Side-chain swaps in a minibinder against a Tsukamurella DUF2505 protein

The target was a DUF2505 domain-containing protein from Tsukamurella, possibly a single domain of the full protein. Its binding site was a broad, largely hydrophobic surface of helices, strands and loops.

Target sequence: MPRRFSVRADSPAPVAAVLGAFGDARYWRDRFTEFGGGLELTALDVDDAGAISVRTVQDVRRESMAPLLARLYPRELRVLATERWVPVGDSADGTITVTVQGAPGAGEAAARLDAADRGCVLRVDGEVRVRVPVLGGPVERLVAHGFAAHVPELQRFTDEWLAAHA

Starting sequence of the 78-residue minibinder: MMTKEDFKELLKFVIKNKENPFVYIVIVRAYVKSLRRNGEKVDPLEIIEVMVEVFKVYDPNFEDFKDAFDEAIEEIKQ

In silico complex, binder last:
């Protein structure tokens, strides 16, 4: 049924600072440590206009799911994600994609950082598709709600990371 | 070869480690494939109820998701 989610998170950090974190490889590695194992930053690029492109891979079997899943499924099972952030004036536009390699699932989101009186506001609008017979719809709902709850946690981490690296 | 207890343990790992929620897709598919390979019946309602059981105990945000679980159960019963 619902495959969409929409969420908002406030930040005390200005848009430029948040983008600065997104362009920093240390931020992504620290974020991956906080939010799961087996994550690897496979690409980080910041172009001349300040646009940021990020690619990550999470091998679900090896780190946080260790012996049990690796024993049952010796082939790689991966979550592939891309994020792109483009500065637009005092704001930034974001695009997020997630693909599950080895299982029929995907997600995508449009995001935006807007300047506010004290920092910025992050808005994320996304959707999730799961094509597992009979279970796809129910699992889509669970994943979408999980992701919507995850976004404010990620922003709080970003705020704390920026405070520690100021 | 993946038992119901193995499935529960994997779900618990995802919740406790704050893994990317898309990992649930992998775990559910793995469990379903294991059931089929072992000649077990795949009962979607039982699978979702097991997920609810685990989320209820280990997910501090379970109450925020309760409606989503209720809707998922109703969808399967139809």
């Amino acid at each position: 049924m619902p495959r969409r989610f929409s969420v908002r998170a406030d930040s005390p950090a200005p848009v430029a600072a948040v983008l600065g974190a997104f362009g920093d490889a240390r931020y992504w590695r620290d974020r991956f440590t906080e939010f799961g194992g087996g994550l690897e930053l496979t690409a980080l690029d910041v172009d001349d206009a300040g646009a940021i492109s990020v690619r990550t891979v999470q091998d679900v079997r090896r780190e946080s799911m260790a012996p049990l899943l690796a024993r049952l499924y010796p082939r790689e099972l991966r979550v592939l994600a891309t994020e792109r952030w483009v500065p637009v004036g005092d704001s930034a536009d974001g695009t997020i994609t997630v693909t599950v390699q080895g299982a029929p699932g995907a997600g995508e989101a449009a995001a935006r950082l807007d300047a506010a009186d004290r920092g910025c506001v992050l808005r994320v609008d996304g959707e999730v598709r799961v094509r597992v017979p009979v279970l796809g719809g129910p699992v889509e709902r669970l994943v979408a709600h999980g992701f919507a709850a995850h976004v404010p946690e990620l922003q709080r981490f970003t705020d704390e990371w920026l405070a520690a690296h100021a | 070869m993946m038992t119901k207890e193995d499935f529960k343990e994997l779900l618990k790992f995802v919740i406790k480690n704050k893994e990317n929620p898309f990992v649930y897709i992998v775990i559910v598919r793995a469990y379903v494939k294991s059931l089929r390979r072992n000649g077990e019946k795949v009962d979607p309602l039982e699978i979702i109820e097991v997920m609810v059981e685990v989320f209820k105990v280990y997910d501090p945000n379970f109450e925020d998701f309760k409606d989503a679980f209720d809707e998922a159960i109703e969808e399967i019963k139809q």

In the starting design, binder helix 1 lay against target M65, L68 and L69. Helix 2 met a nonpolar region including target V98, V100, V130, V143 and F147, while helices 3 and 4 covered the target stretch from V134 to G146. All structures and outcomes described here were computed, not measured. Each mutant was made from, and compared with, the best design up to that point, called the current lead.

1. According to the prediction, I25→R made the binder far worse at holding the target. In helix 2, I25 had rested against target G105, V130 and V143, whereas the mutant could not be placed reliably on the target. A long, charged side chain probably could not be accommodated in these nonpolar surroundings. The starting design remained the current lead.

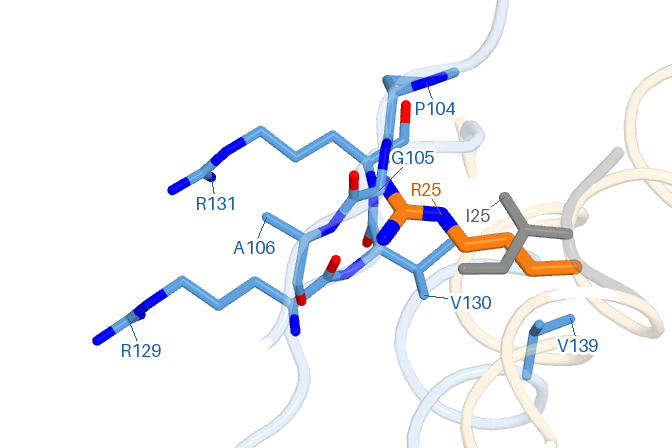
I25→R laid onto the earlier pose, with the old side chain gray, the new one orange and target residues, including G105, V130 and V139, blue. Throughout, dashed lines are the polar contacts of just the one model drawn; the discussion ignores those that don't recur across predictions.

2. With E75→I installed, the design was predicted to be a roughly equivalent binder. E75, in helix 4, had touched target P138 and formed a salt bridge with target R141, while isoleucine found no stable partner. That salt bridge therefore appeared dispensable. The swap was not kept.

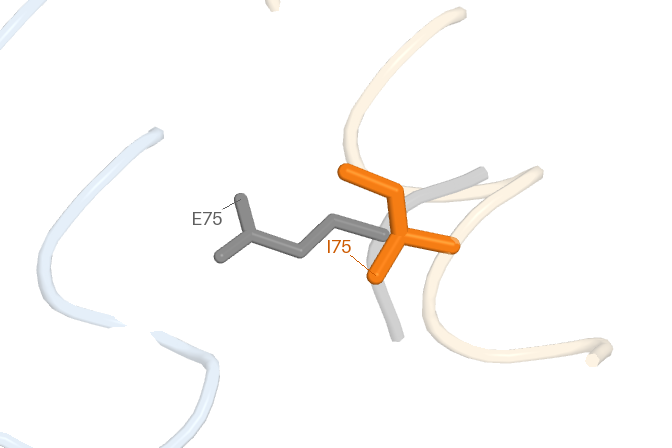
E75→I, with the old binder laid onto the new pose and no target residue close enough to draw.

3. For the N20→A mutant, binding was expected to stay about level with the current lead. This loop asparagine had only grazed target Q58 and V79, and alanine still grazed Q58, so there was probably little to lose. Contacts shifted elsewhere, including a new salt bridge from binder E75 to target R3, but N20 was retained.

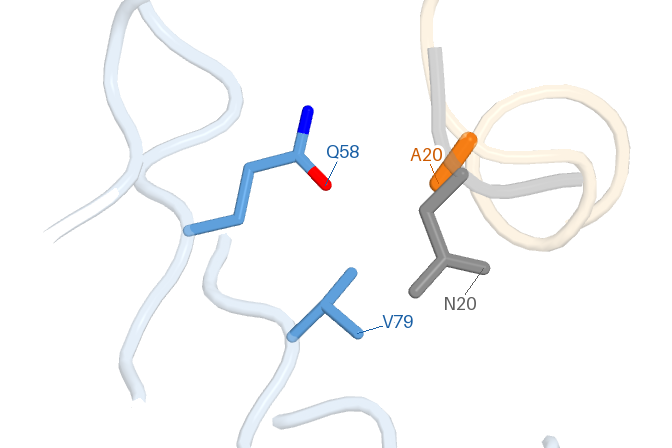
N20→A beside target Q58 and V79.

4. Following N17→K and F22→I together, the complex showed improved predicted binding. K17, in helix 1, preserved the backbone hydrogen bond to target G36. In helix 2, I22 kept target V98, V100 and A106 as neighbours but exchanged G107, V128 and V143 for V79 and F147. Binder P21 also reached target H150. The smaller, branched side chain may have suited this pocket, although neither swap could be credited alone. Both entered the current lead.

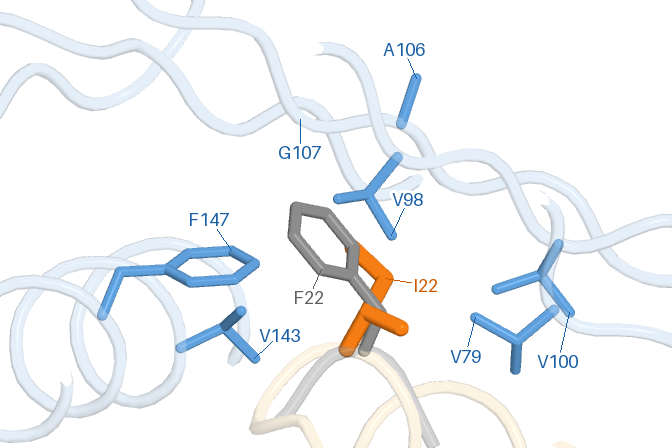
F22→I among target V79, V98, V100, A106 and F147.

5. Benchmarked against the current lead, the I22→A mutant ranked about equally for predicted binding. Where isoleucine had packed into the pocket, alanine made only glancing contact with target V79, V98, V100, V143 and F147. Filling this space seemed less important than its hydrophobic lining suggested. I22 stayed.

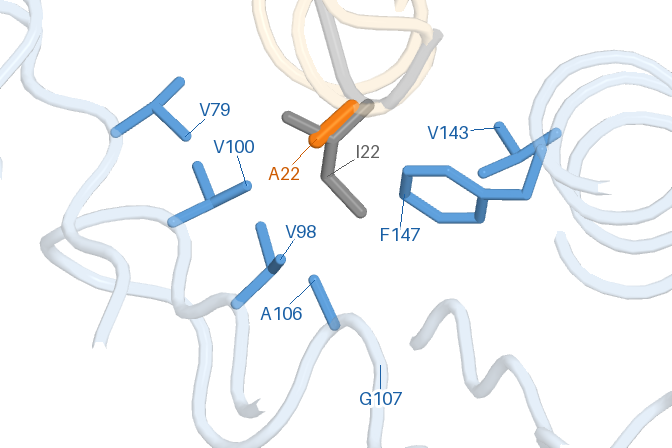
I22→A among target V79, V98, V100, V143 and F147.

6. According to the prediction, F65→Y left the binder neither clearly better nor worse at holding the target. Both rings lay against target H145 and G146 from helix 4, and the added hydroxyl brought no new partner. The current lead was unchanged.

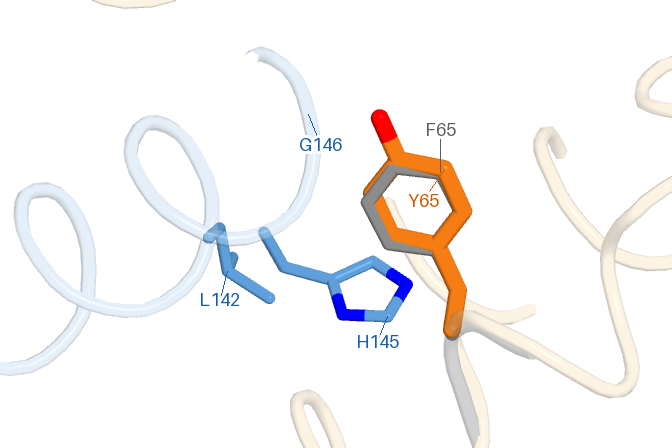
F65→Y beside target L142, H145 and G146.

7. With F65→W installed, the design was predicted to be a far superior binder. Tryptophan kept the contacts with target H145 and G146 and extended to L142, while binder V42 gained target V134. Glycine leaves an open patch on a helix surface, and the broad indole ring plausibly covered the area around G146 better than phenylalanine or tyrosine could. This mutant became the current lead.

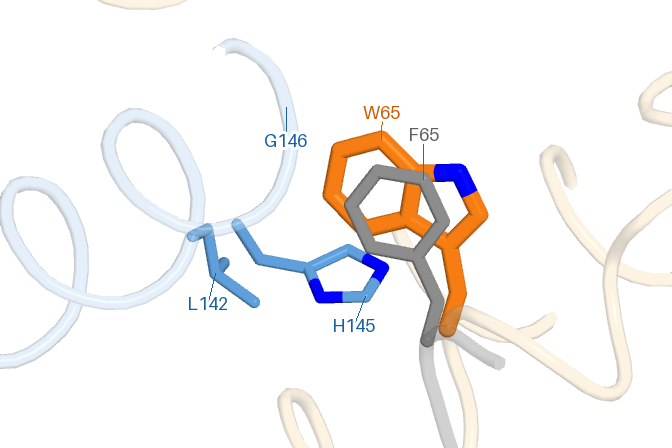
F65→W beside target L142, H145 and G146.

8. For the W65→E mutant, binding was expected to fall sharply relative to the current lead. Glutamate gave up the packing on target L142, H145 and G146 and merely brushed G146 and A149. The backbone hydrogen bond between binder D64 and target H145 also disappeared. A flexible, charged side chain was apparently a poor substitute for a flat aromatic surface, and W65 was retained.

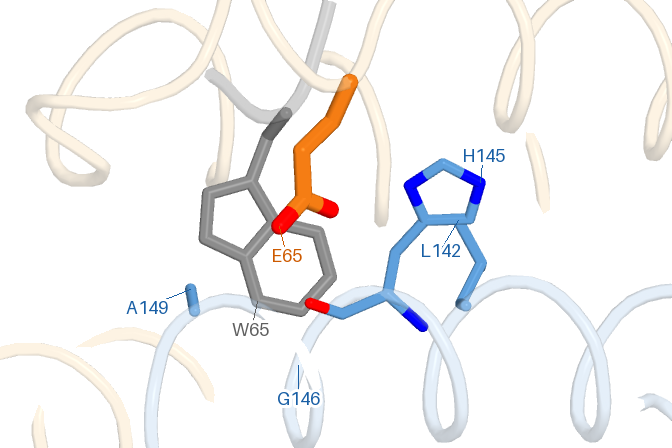
W65→E beside target L142, H145, G146 and A149.

9. Following L10→F, the complex showed essentially unchanged predicted binding. In the current lead, this helix 1 leucine touched target L69, whereas phenylalanine also reached M65, L68 and L72. Elsewhere, binder V42 lost target V134. A wider footprint did not by itself bring an advantage, and the swap was set aside.

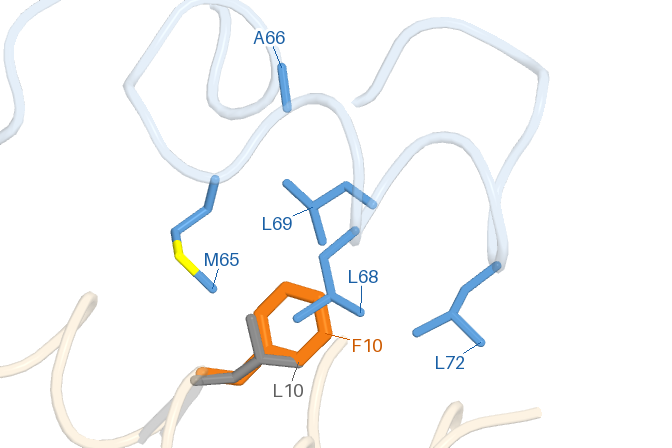
L10→F beside target M65, L68, L69 and L72.

10. Benchmarked against the current lead, the mutant carrying Y24→L and A72→M ranked far lower for predicted binding. In helix 2, Y24 had skimmed target V143, and L24 now packed against L142. In helix 4, M72 added target R141 to alanine's contacts with P138 and L142. These gains did not explain the result. Crowding by methionine or loss of the tyrosine's support within the binder was possible, but the swaps were not separated. Neither was kept.

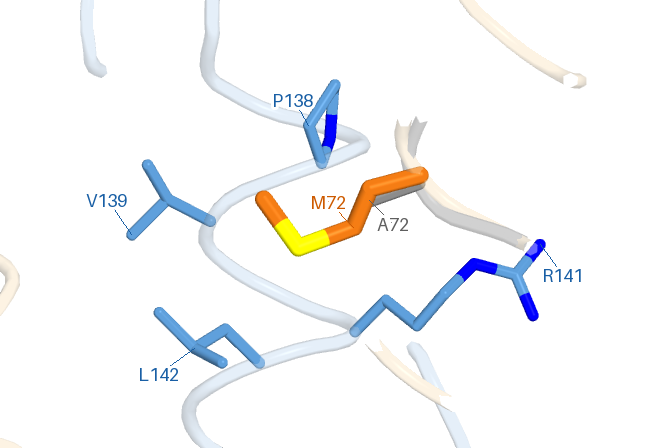
A72→M beside target P138, V139, R141 and L142.

11. According to the prediction, E71→W made the binder worse at holding the target. Tryptophan still leaned on target R141 from helix 4 but could not reproduce the glutamate's salt bridge, and binder E75 lost its contact with target P138. Charge pairing with R141 thus seemed more valuable from position 71 than from position 75. E71 stayed.

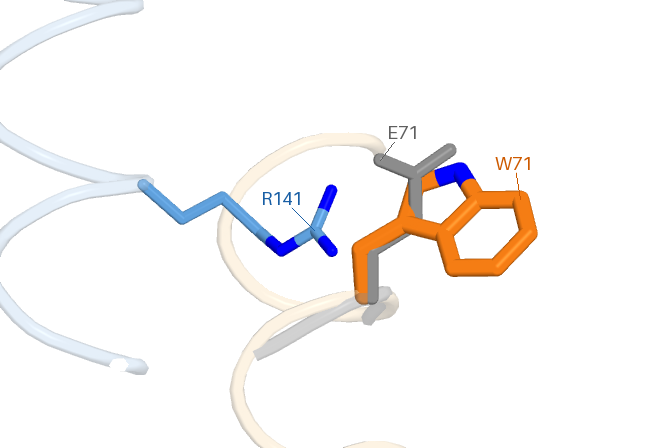
E71→W beside target R141.

12. With P21→I and F69→D installed, the design was predicted to be a far inferior binder. At the start of helix 2, I21 kept target G146 and F147 but traded H150 for V143. In helix 4, D69 scarcely reached target L142, against which F69 had packed. Binder K17 also lost its hydrogen bond to target G36. A carboxylate beside leucine was probably costly, though its share of the decline was unresolved. Both swaps were dropped.

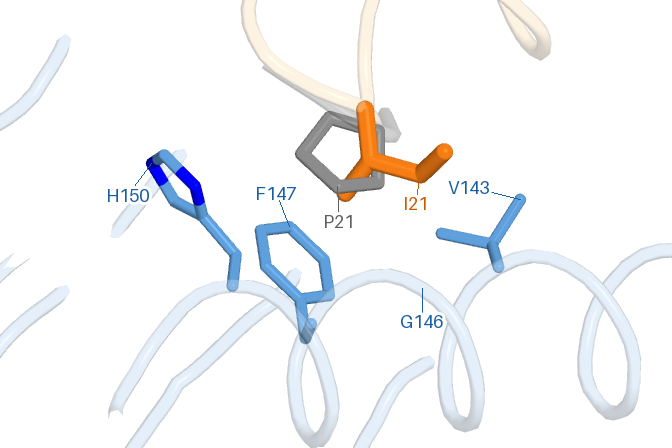
P21→I beside target V143, G146, F147 and H150.

13. For the P21→L mutant, binding was expected to decrease relative to the current lead. Leucine held target G146 and F147 but lost H150. Nearby, binder K17 lost its hydrogen bond to target G36, and binder K18 lost both its salt bridge to target E34 and its packing on F35. Since both mutants lacking P21 broke the G36 bond, the rigid proline may have helped position the preceding loop. It was retained.

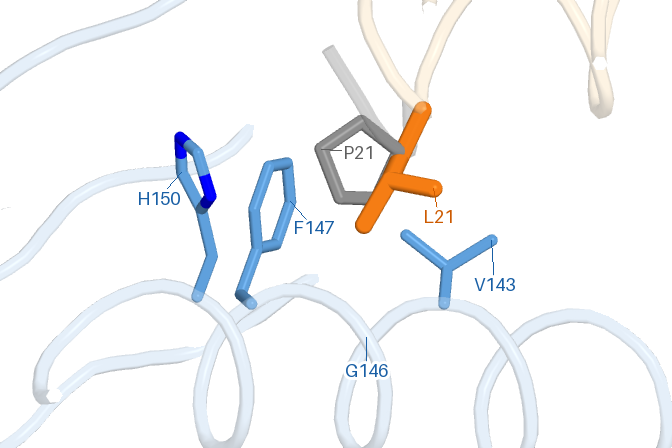
P21→L beside target V143, G146, F147 and H150.

14. Following E19→M, the complex showed improved predicted binding. The loop glutamate had rested on target G36, and methionine kept that contact while reaching V60. Binder V26 also gained a backbone hydrogen bond to target Y73 and a contact with A103. A flexible, uncharged side chain probably suited the valine surface better than a carboxylate did. M19 joined the current lead.

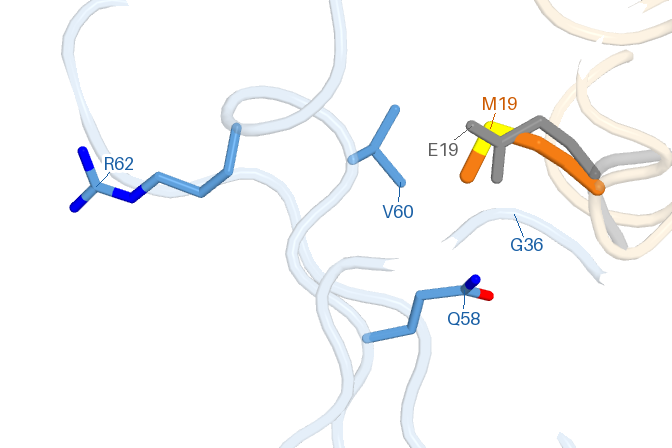
E19→M beside target G36, Q58, V60 and R62.

15. Benchmarked against the current lead, the F13→L mutant ranked about equally for predicted binding. In helix 1, F13 had touched target S64 and M65, and leucine retained only M65. An aliphatic side chain appeared sufficient against that methionine, but it offered no gain and was not adopted.

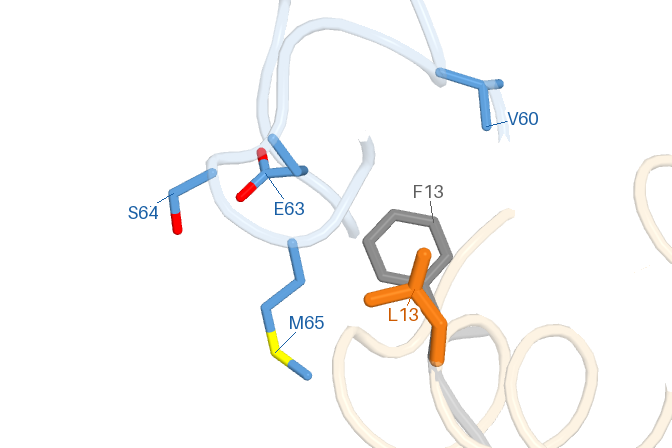
F13→L beside target V60, E63, S64 and M65.

16. According to the prediction, R29→I made little difference to how well the binder held the target. Both side chains packed against target P104 and V132 from helix 2, suggesting that arginine contributed more through its hydrocarbon portion than through its charge. Some neighbouring contacts lapsed, including that of binder V28 with target V139. R29 remained.

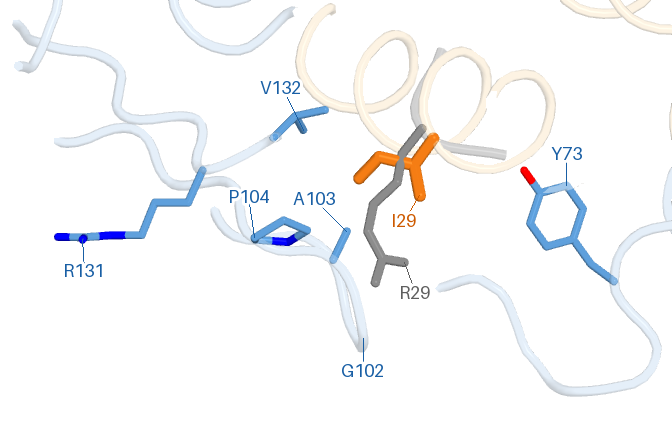
R29→I beside target A103, P104, R131 and V132.

17. With I25→A installed, the design was predicted to be a superior binder. Alanine kept target V130 but no longer reached V143. Elsewhere, binder L10 gained target M65, binder N20 gained target F147, and binder I22 exchanged target T99 for G105. A small side chain may have let helix 2 settle more comfortably, which would also fit the poor result with bulky arginine. A25 was carried into the current lead.

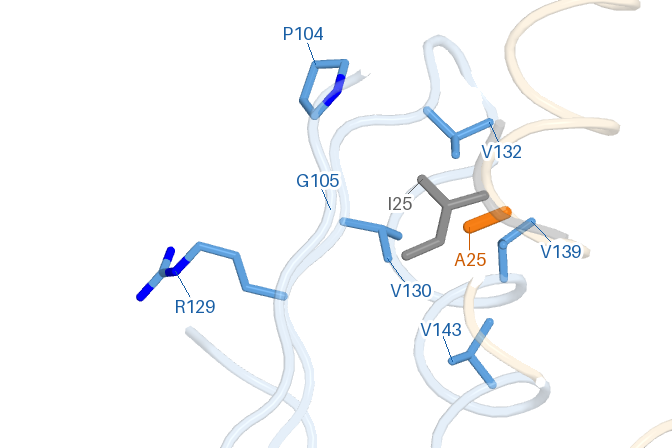
I25→A among target G105, V130, V139 and V143.

18. For the W65→F mutant, binding was expected to decrease relative to the current lead. Phenylalanine retained target H145 and G146 but lost L142, and a new hydrogen bond from binder N61 to target E153 evidently did not compensate. This reversal supported the inference that the larger ring's reach mattered. W65 was kept.

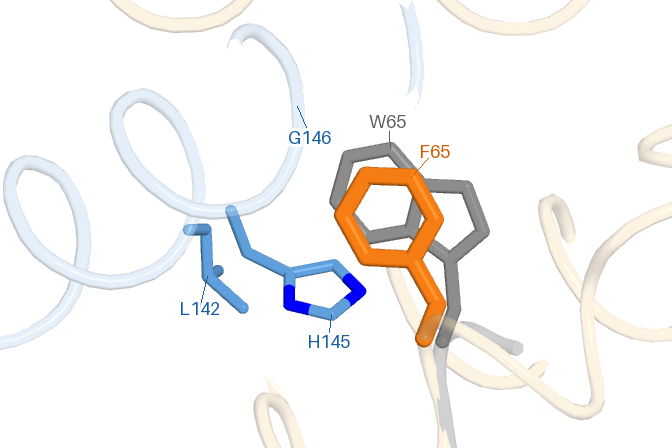
W65→F beside target L142, H145 and G146.

The best design overall was mutant 17, which carried N17→K, E19→M, F22→I, I25→A and F65→W. Its predicted binding was far better than that of the starting design, and its interface was modelled with confidence.

Final sequence: MMTKEDFKELLKFVIKKKMNPIVYAVIVRAYVKSLRRNGEKVDPLEIIEVMVEVFKVYDPNFEDWKDAFDEAIEEIKQ

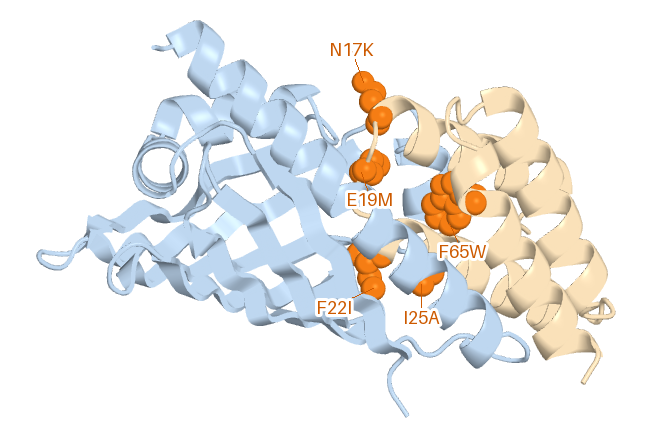
The whole final complex, with the target pale blue, the binder pale orange and the side chains that differ from the start shown as orange spheres.

Taken together, the predictions favoured a mostly nonpolar binding face with side-chain size matched to each position. On helix 4, they preferred tryptophan at binder position 65, spanning target L142, H145 and G146, and glutamate at 71, paired with target R141. In and just before helix 2, they preferred methionine at 19 against target V60, proline at 21 against target G146, F147 and H150, and alanine at 25 against target V130. Binder K17 and I22 were favoured as a pair, although alanine served about as well at 22. Binder positions 10, 13, 20, 29 and 75 each tolerated the one alternative tried.

The predictions disfavoured arginine at binder position 25 and glutamate at 65 strongly, and leucine at 21 and tryptophan at 71 more moderately. They also weighed heavily against Y24→L with A72→M, and against P21→I with F69→D, though only as pairs. In general, they favoured keeping new charges out of the hydrophobic contacts and using bulk selectively, with a broad ring over target G146 but only a methyl group against target V130.